# Tuning a minibinder against an Oscillochloridaceae transcriptional regulator

The starting design is a 78-residue minibinder, modelled with two strands and several loops against a transcriptional regulator from Oscillochloridaceae, possibly a single domain of it. Nothing here is measured: every structure and outcome comes from structure prediction.

Target: MQKTRLKLVTIITEAILEDRMVRELKQLGVRGYTVTGEVRGEGTRGLPTVDFDGQSVRIETLVGHELADQIMAYVAENYFADYAVIVYSLDAEVLRSEKYL

Starting binder: EVDYWGEATRLSDTEARLDIYDRNNNLVTSTVVPLSSILDADGNPKAITFTIDGKTYTGLVQRSRRSPRKLPFQLREV

Predicted structure:
Amino acid sequence: MQKTRLKLVTIITEAILEDRMVRELKQLGVRGYTVTGEVRGEGTRGLPTVDFDGQSVRIETLVGHELADQIMAYVAENYFADYAVIVYSLDAEVLRSEKYL
Amino acid sequence: EVDYWGEATRLSDTEARLDIYDRNNNLVTSTVVPLSSILDADGNPKAITFTIDGKTYTGLVQRSRRSPRKLPFQLREV
Repeated sequence: MQKTRLKLVTIITEAILEDRMVRELKQLGVRGYTVTGEVRGEGTRGLPTVDFDGQSVRIETLVGHELADQIMAYVAENYFADYAVIVYSLDAEVLRSEKYL
Repeated sequence: EVDYWGEATRLSDTEARLDIYDRNNNLVTSTVVPLSSILDADGNPKAITFTIDGKTYTGLVQRSRRSPRKLPFQLREV
């Protein structure tokens, strides 16, 4: 079974922004993603997710390195000034990589 | 899943601009409204209503404890 190296990109954002974010990810070329609801936490840079009355969600997607960089840049450019959003990537190994590329 | 979403941008102490987008993120409507029509005196959201293509939609801006420049909202058909 062959392993493929991808990036796990994670976005933590206000729940009301989920639909918009997912549509934008699809426009960037993301093929699949998962969403976890009711995420709670506190940010280390003074951006705790409890600063807004809504719920936070975690959106995760496995993508190639280039698309991961595009997602990170897109979120920073379009969200960081106006919203409480966290984005980061981790190295991952997956099987059946054609589902994510 | 919602048919429309939007952002309220504060323009002054009394006015905000509402930008409404469809499911494809196309701008449908941009209009200026009194800030008092979307938030009460305590800063809590008030119901907002729009007619789009003959159907009525309602929503609430999401309150934020930060001082954001934009307040997001979703519209659902009544």

On the binder's first strand, W5 rests on the target's helical R20, while E7 forms a salt bridge with that arginine and a hydrogen bond with target Y83. On its sixth strand, K70 pairs with target D82, P72 lies against target I16, L17 and Y83, and Q74 meets target I16. From a loop, binder Q62 reaches target E14.

All substitutions are in the binder. Each mutant is made from, and compared with, the best design so far, called the baseline.

1. Q: What does R66→I + P72→F do? Binder R66 only grazes target D51, Y83 and A84, while P72 sits against target I16, L17 and Y83. A: Predicted affinity is lower, and the starting design remains the baseline. The mutant has no reliable pose, so there are no new contacts to read, and the two substitutions cannot be separated here.

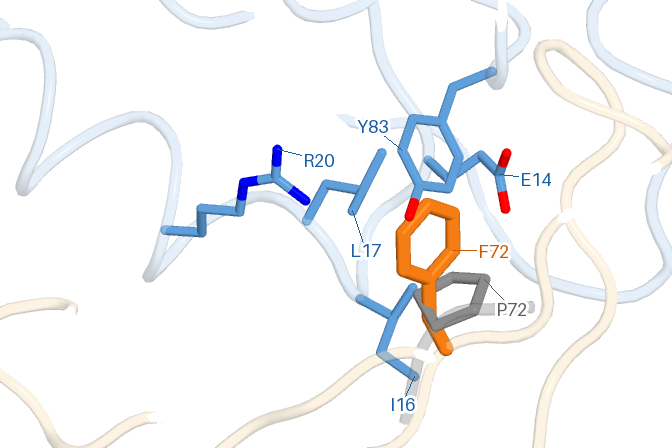
P72→F laid onto the baseline pose, with the old side chain gray, the new one orange, and target E14, I16, L17, R20 and Y83 blue. Throughout, dashed lines are the polar contacts of just the one model drawn; the text goes by what most predictions agree on, which may be fewer bonds.

2. Q: How does N25→R + S64→K fare? Binder N25 lightly touches target R20, R23, E24 and Q27, and S64 brushes target F52. A: It ranks level with the baseline and is not kept. In a shifted pose, R25 forms a salt bridge with target E24 and hydrogen bonds with Y74 and Y79, while K64 pairs with target E14. But R25 also sits near the positive target R20, and binder R65 loses its salt bridge to target D53, so gains and losses may cancel.

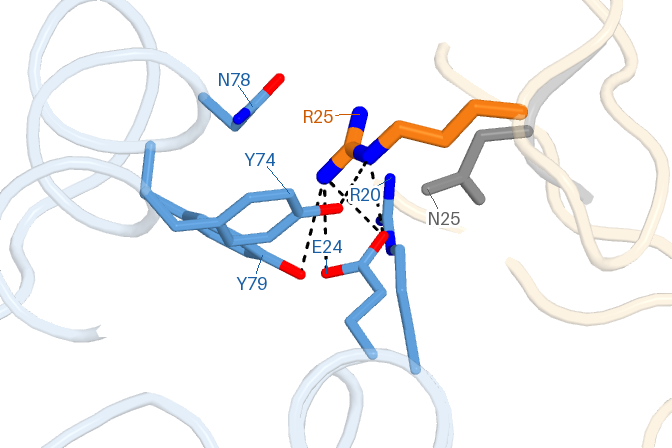
N25→R with target R20, E24, Y74, N78 and Y79, the old binder laid onto the new pose.

3. Q: What about Q74→N? The binder's glutamine packs against target I16 and hydrogen-bonds to its backbone. A: Predicted affinity increases, and this mutant becomes the baseline. N74 keeps the hydrogen bond but gives up the packing, while binder E7 settles against target Y83 and binder R63 against target D53. An amide that is one carbon shorter may make the same bond while letting neighbouring residues seat better.

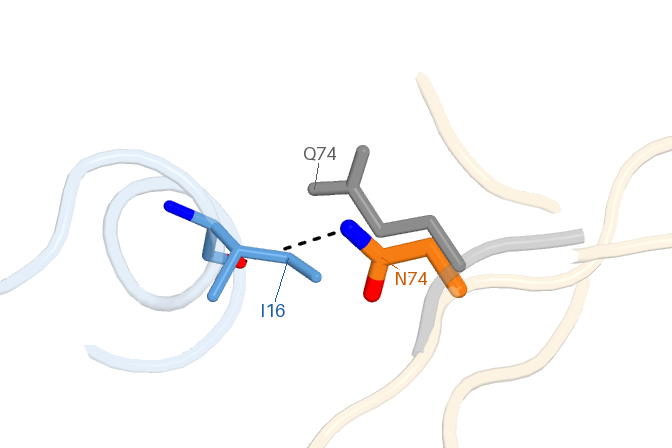
Q74→N beside target I16.

4. Q: What happens with N74→R, replacing the binder amide that bonds to the backbone of target I16? A: The mutant underperforms in silico and is dropped. No dependable pose emerges. Arginine can donate hydrogen bonds too, but it is long and charged, and probably fits poorly where glutamine serves and the shorter asparagine does better.

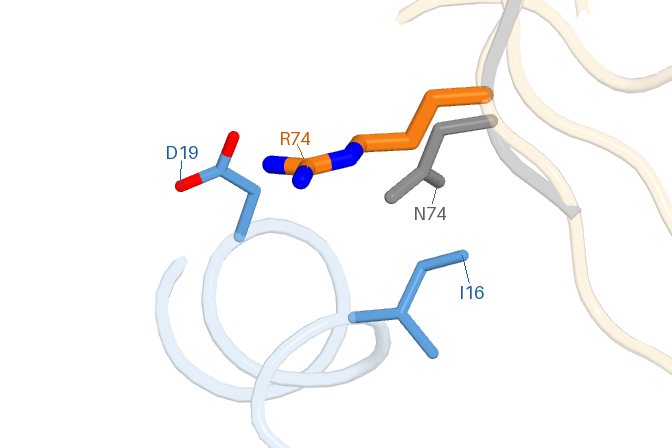
N74→R with target I16 and D19.

5. Q: How does E7→L + Q62→H compare? Binder E7 engages target R20 and Y83, while Q62 hydrogen-bonds to target E14 and lies against I16 and D53. A: It ranks far lower, with no trustworthy placement, so the baseline stands. Leucine can make neither the glutamate's salt bridge nor its hydrogen bond, and histidine offers a different bonding geometry from glutamine. Either change could be responsible.

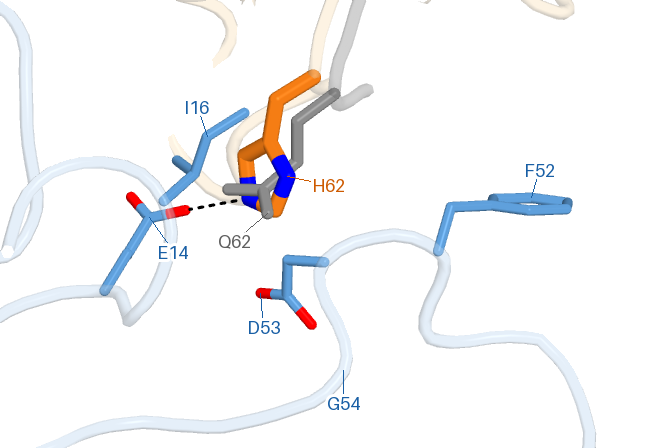
Q62→H with target E14, I16, F52, D53 and G54.

6. Q: What does P72→F do alone, at the binder's contact with target I16, L17 and Y83? A: Predicted affinity is essentially unchanged, and proline stays. F72 packs against target E14, I16 and Y83 in a shifted pose, where binder E7 loses its salt bridge to target R20 and approaches the negative D82. The ring seems tolerable at the cost of rearrangement. This points to R66→I, or the pairing, as the trouble in mutant 1, although the baseline has since changed.

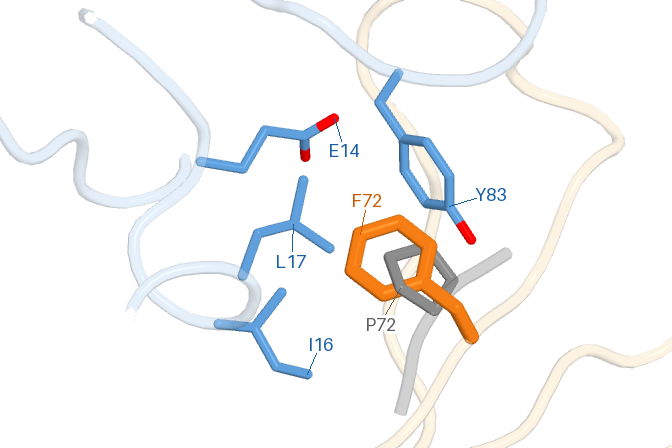
P72→F with target E14, I16, L17 and Y83.

7. Q: What comes of R63→K + R69→L? Binder R63 holds target D53 through a salt bridge, packing and a backbone hydrogen bond, while R69 barely reaches target D82. A: The mutant ties with the baseline and is set aside. The pose moves, leaving K63 just grazing target E14 and L69 without a steady partner. Binder S64 now meets target D82 and Y83, which may compensate. The hold on D53 appears replaceable.

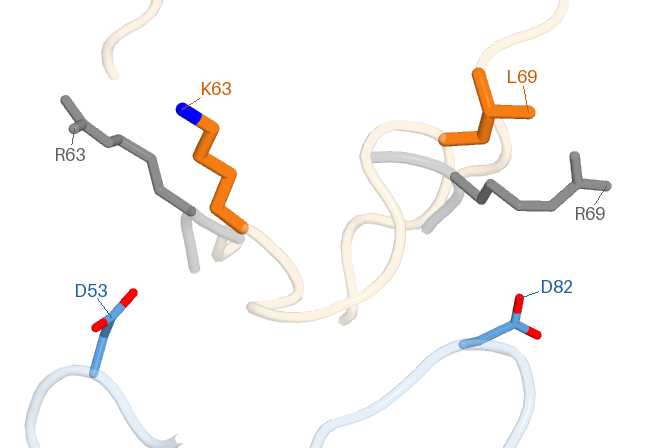
R63→K + R69→L with target D53 and D82.

8. Q: What is the effect of W5→V + Q62→R? Binder W5 rests on target R20, and Q62 hydrogen-bonds to target E14 while touching I16 and D53. A: Predicted affinity is much higher, and both substitutions enter the baseline. V5 packs against target D19, R20 and R23, and R62 forms a salt bridge with target E14 while staying on I16. The compact valine may let its strand nestle against the helix, and arginine adds charge attraction where there was a neutral amide. Their separate shares are unknown.

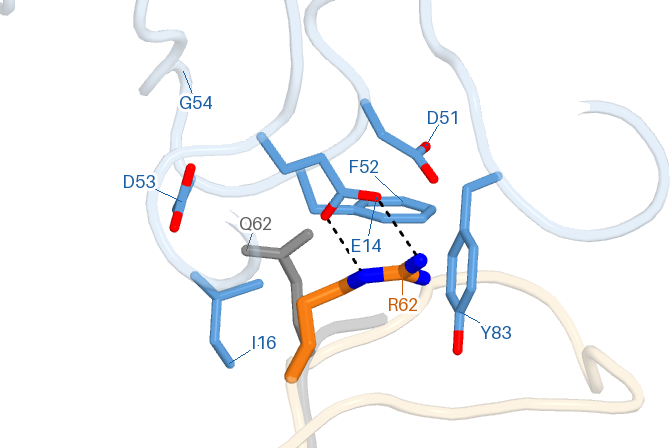
Q62→R with target E14, I16, D51, F52, D53, G54 and Y83.

9. Q: How does the binder respond to P72→G, at the proline lying against target I16, L17 and Y83? A: The substitution is predicted to impair binding severely and is rejected. The model cannot place this mutant with confidence. Glycine removes the side chain and loosens the backbone. Since phenylalanine was tolerated on an earlier baseline, the lost hydrophobic packing is the likelier explanation.

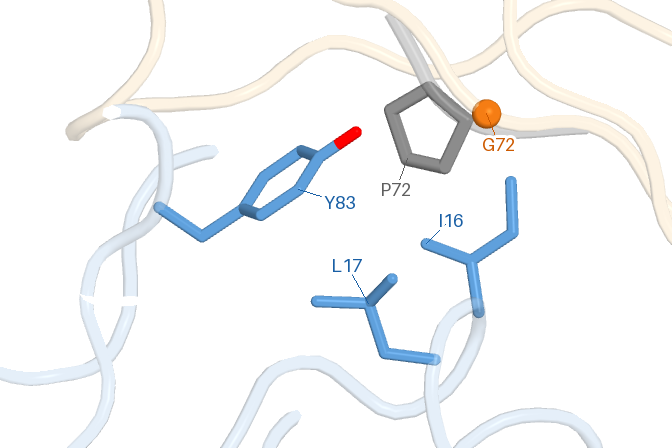
P72→G laid onto the baseline pose, with target I16, L17 and Y83.

10. Q: What about V2→K + R65→I? Binder V2 packs against target D19 and makes a backbone hydrogen bond to target R23, while R65 skims target D51. A: Predicted affinity decreases sharply, and neither is kept. K2 retains the backbone bond and adds a hydrogen bond and a salt bridge with target D19, while I65 still skims D51. Binder V5 loses its packing on D19, but the contacts do not explain so large a drop.

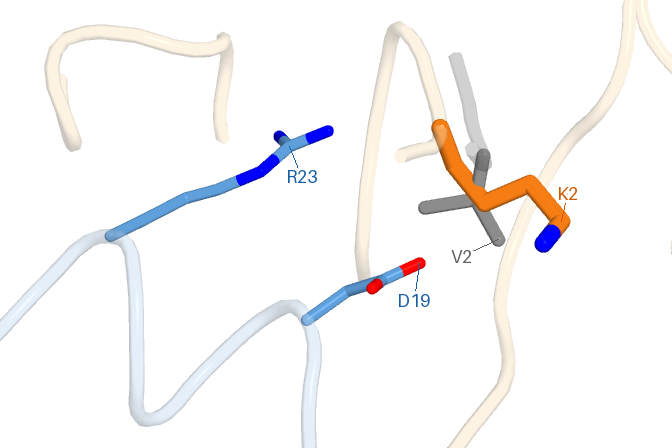
V2→K with target D19 and R23.

11. Q: Where does Y4→F + E7→K land? Binder Y4 hardly touches target R23, while E7 forms a salt bridge with target R20 and a hydrogen bond with Y83. A: Far lower in the ranking, without a credible pose, so the baseline holds. Lysine would bring a positive charge toward target R20, which seems more disruptive than removing a peripheral hydroxyl. Both mutants that replace E7 fare badly, though each carries a second substitution.

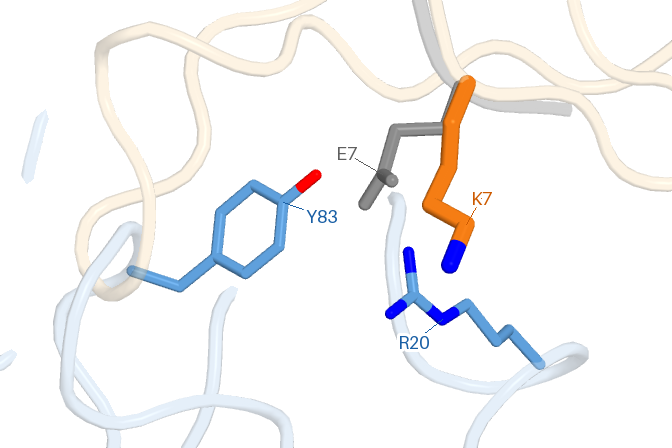
E7→K laid onto the baseline pose, with target R20 and Y83.

12. Q: What does N25→Y + F73→W bring? Binder N25 now packs against and hydrogen-bonds to target Q27, and F73 has only marginal contact with target I16. A: The mutant underperforms badly in silico and is discarded. Its pose is too uncertain to interpret. Both substitutions add bulk, which could crowd the interface or disturb the binder's own fold, but neither can be singled out.

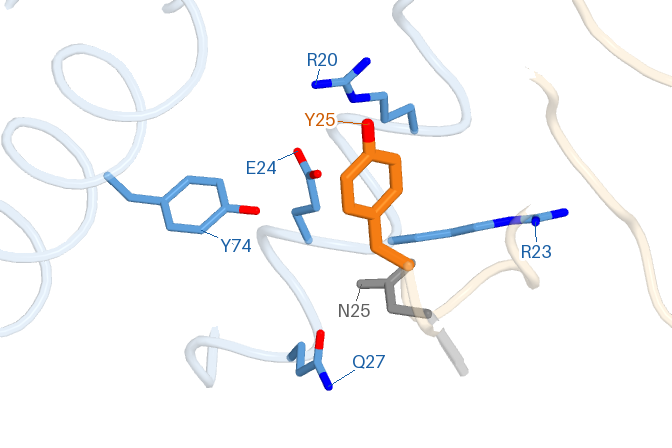
N25→Y laid onto the baseline pose, with target R20, R23, E24, Q27 and Y74.

13. Q: How does R23→D + P72→G perform? The binder's R23 lies against the target's own R23, and binder P72 covers target I16, L17 and Y83. A: Predicted affinity is much lower, with no settled pose, and the baseline is unchanged. P72→G alone produces a similar fall, so this mutant says little about aspartate at position 23.

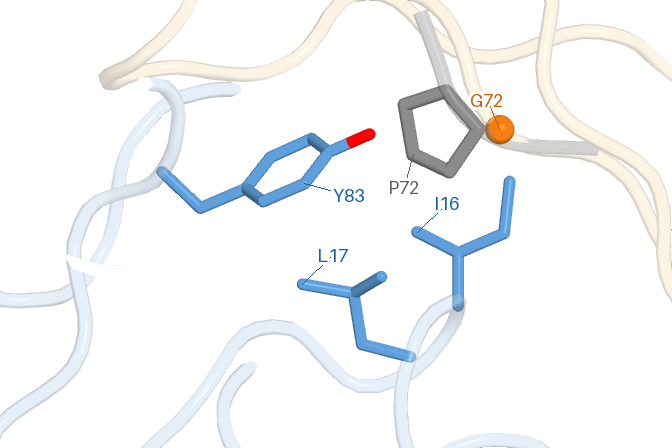
P72→G laid onto the baseline pose, with target I16, L17 and Y83.

14. Q: What follows from R23→E + N25→A? Binder R23 rests against target R23, and binder N25 packs against and bonds to target Q27. A: The mutant outperforms the baseline in silico and replaces it. Both E23 and A25 touch the target only lightly, while binder N24 gains a backbone hydrogen bond to target Q27. Removing a positive charge beside target R23 may relieve repulsion, and alanine may give the loop room to settle. Neither is tested alone.

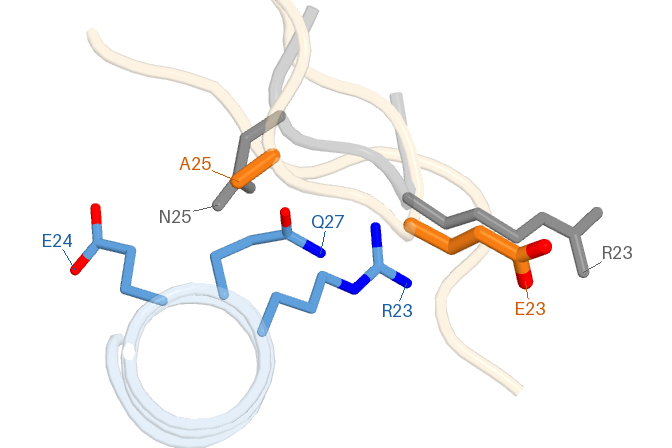
R23→E + N25→A with target R23, E24 and Q27.

15. Q: What does N44→R + R62→E do? Binder N44 has no regular target contact, while R62 pairs with target E14 and packs against I16. A: Predicted affinity decreases, so the baseline stays. R44 makes no steady contact either. E62 still lies on target I16, but the salt bridge is gone, and the pose shifts to bring binder S64 and R66 to target D82. Swapping attraction to target E14 for a like charge is the probable cost.

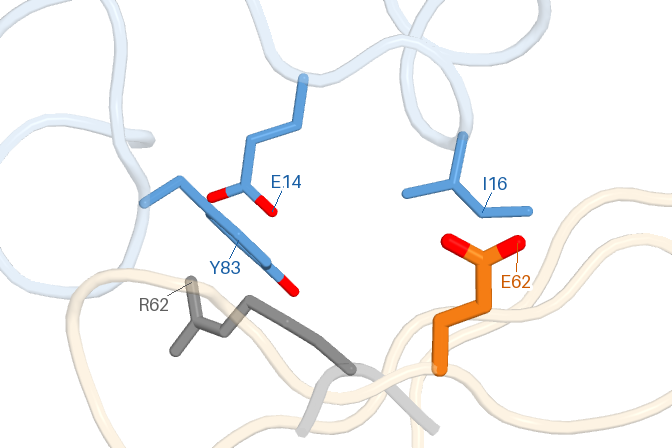
R62→E with target E14, I16 and Y83.

16. Q: And N24→D + R62→E? Binder N24 bonds through its backbone to target Q27, and R62 contacts target E14 and I16. A: This mutant ranks lower and is not adopted. D24 preserves the backbone bond, while E62 again keeps only the I16 packing in a shifted pose. The same result with two different companion substitutions strengthens the case for a positive charge at binder position 62.

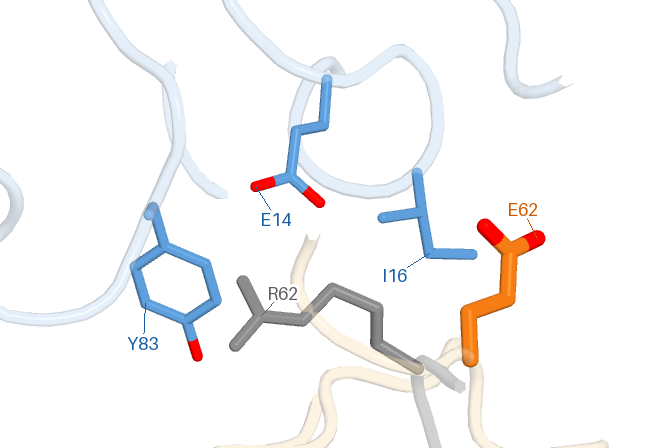
R62→E beside target E14, I16 and Y83.

17. Q: How does N24→D + S67→N fare? Binder N24 has its backbone bond to target Q27, and S67 has no lasting target contact. A: The pair is predicted to impair binding and is left behind. D24 keeps its bond, and N67 packs against target D82 and hydrogen-bonds with it. The pose shifts, however, and two salt bridges disappear: binder R62 to target E14, and binder R69 to target D82. The new contacts apparently fail to repay that loss.

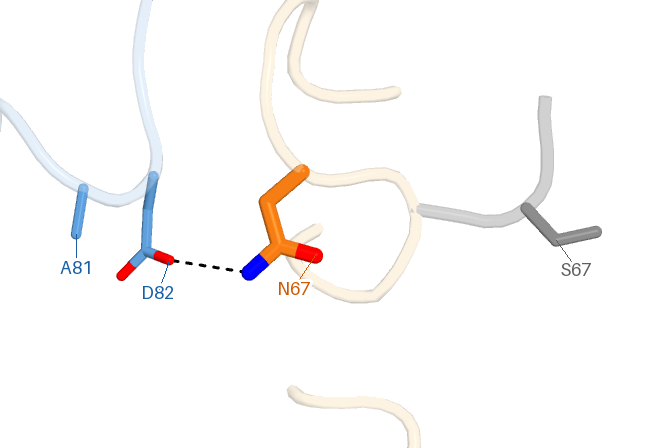
S67→N with target A81 and D82, the old binder laid onto the new pose.

18. Q: What about N24→D + V32→I? Binder N24 reaches target Q27 through its backbone, while V32 is a strand residue with no steady target contact. A: Predicted affinity is about the same, and the baseline is retained. D24 makes the same bond and I32 gains no partner. N24→D thus looks neutral, as might be expected for a backbone contact, which implicates R62→E and S67→N in the previous two mutants.

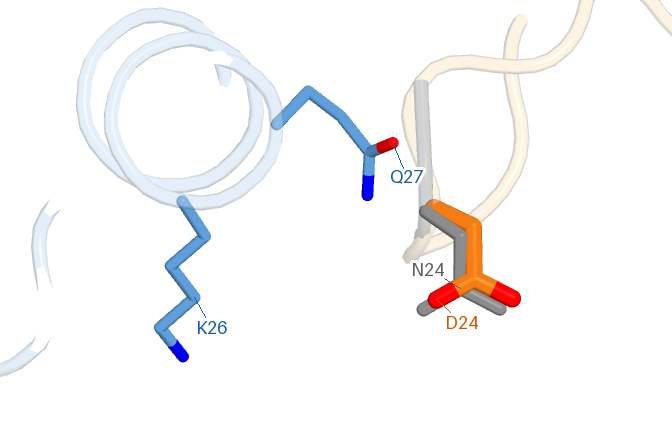
N24→D with target K26 and Q27.

19. Q: What is the result of D3→V + V5→F? Binder D3 makes a backbone hydrogen bond to target R23, and V5 packs against target D19, R20 and R23. A: The mutant ranks far lower and is not kept. V3 loses contact, while F5 touches the same residues as valine. Binder E23 gains a salt bridge to target R23, but binder V2, D22 and N24 lose their respective contacts with target D19, R23 and Q27. The larger ring may unsettle the fit along the helix, though losing D3 could matter as much.

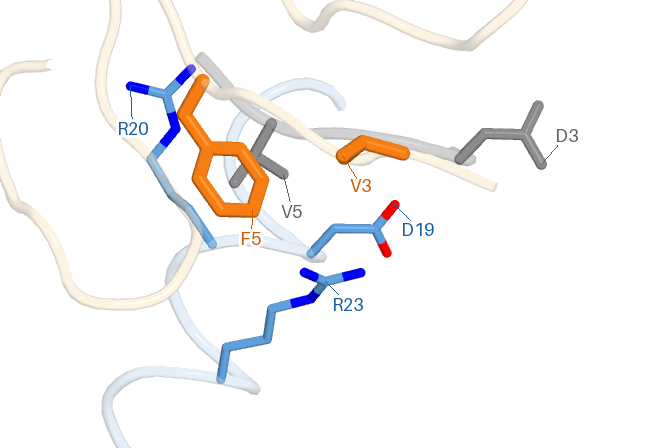
D3→V + V5→F with target D19, R20 and R23.

The best design is mutant 14, which carries W5→V + R23→E + N25→A + Q62→R + Q74→N. Its predicted affinity is much higher than the starting design's, and its interface is modelled with confidence.

Final binder: EVDYVGEATRLSDTEARLDIYDENANLVTSTVVPLSSILDADGNPKAITFTIDGKTYTGLVRRSRRSPRKLPFNLREV

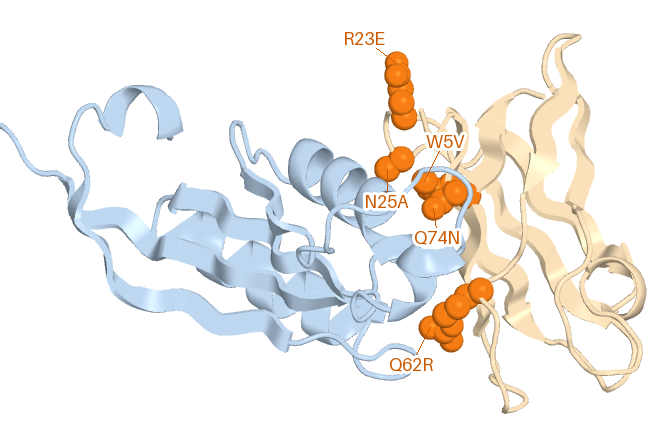
The final complex, with the target pale blue, the binder pale orange, and side chains that differ from the start as orange spheres.

So what does this target want? Along its helix, the predictions favor a compact hydrophobic side chain at binder position 5, against target D19, R20 and R23, and a glutamate at 7 to engage target R20 and Y83. Binder V2, D3, D22 and N24 supply backbone hydrogen bonds to target R23 and Q27. Nearby, glutamate at 23 with alanine at 25 is preferred to the original pair. These preferences rest on paired substitutions, so individual credit is uncertain.

Around target I16, the predictions favor a short amide at binder position 74 to bond with the target backbone, a hydrophobic ring at 72 to cover target L17 and Y83, and arginine at 62 to pair with target E14. Binder R69 and K70 complete the interface at target D82, with a salt bridge and packing respectively.

They disfavor glycine at 72, arginine at 74 and a negative charge at 62, and, less certainly, replacing E7 or enlarging V5. Extra contacts alone are a poor guide: the mutants that gain them by shifting the pose rank no higher than their baselines.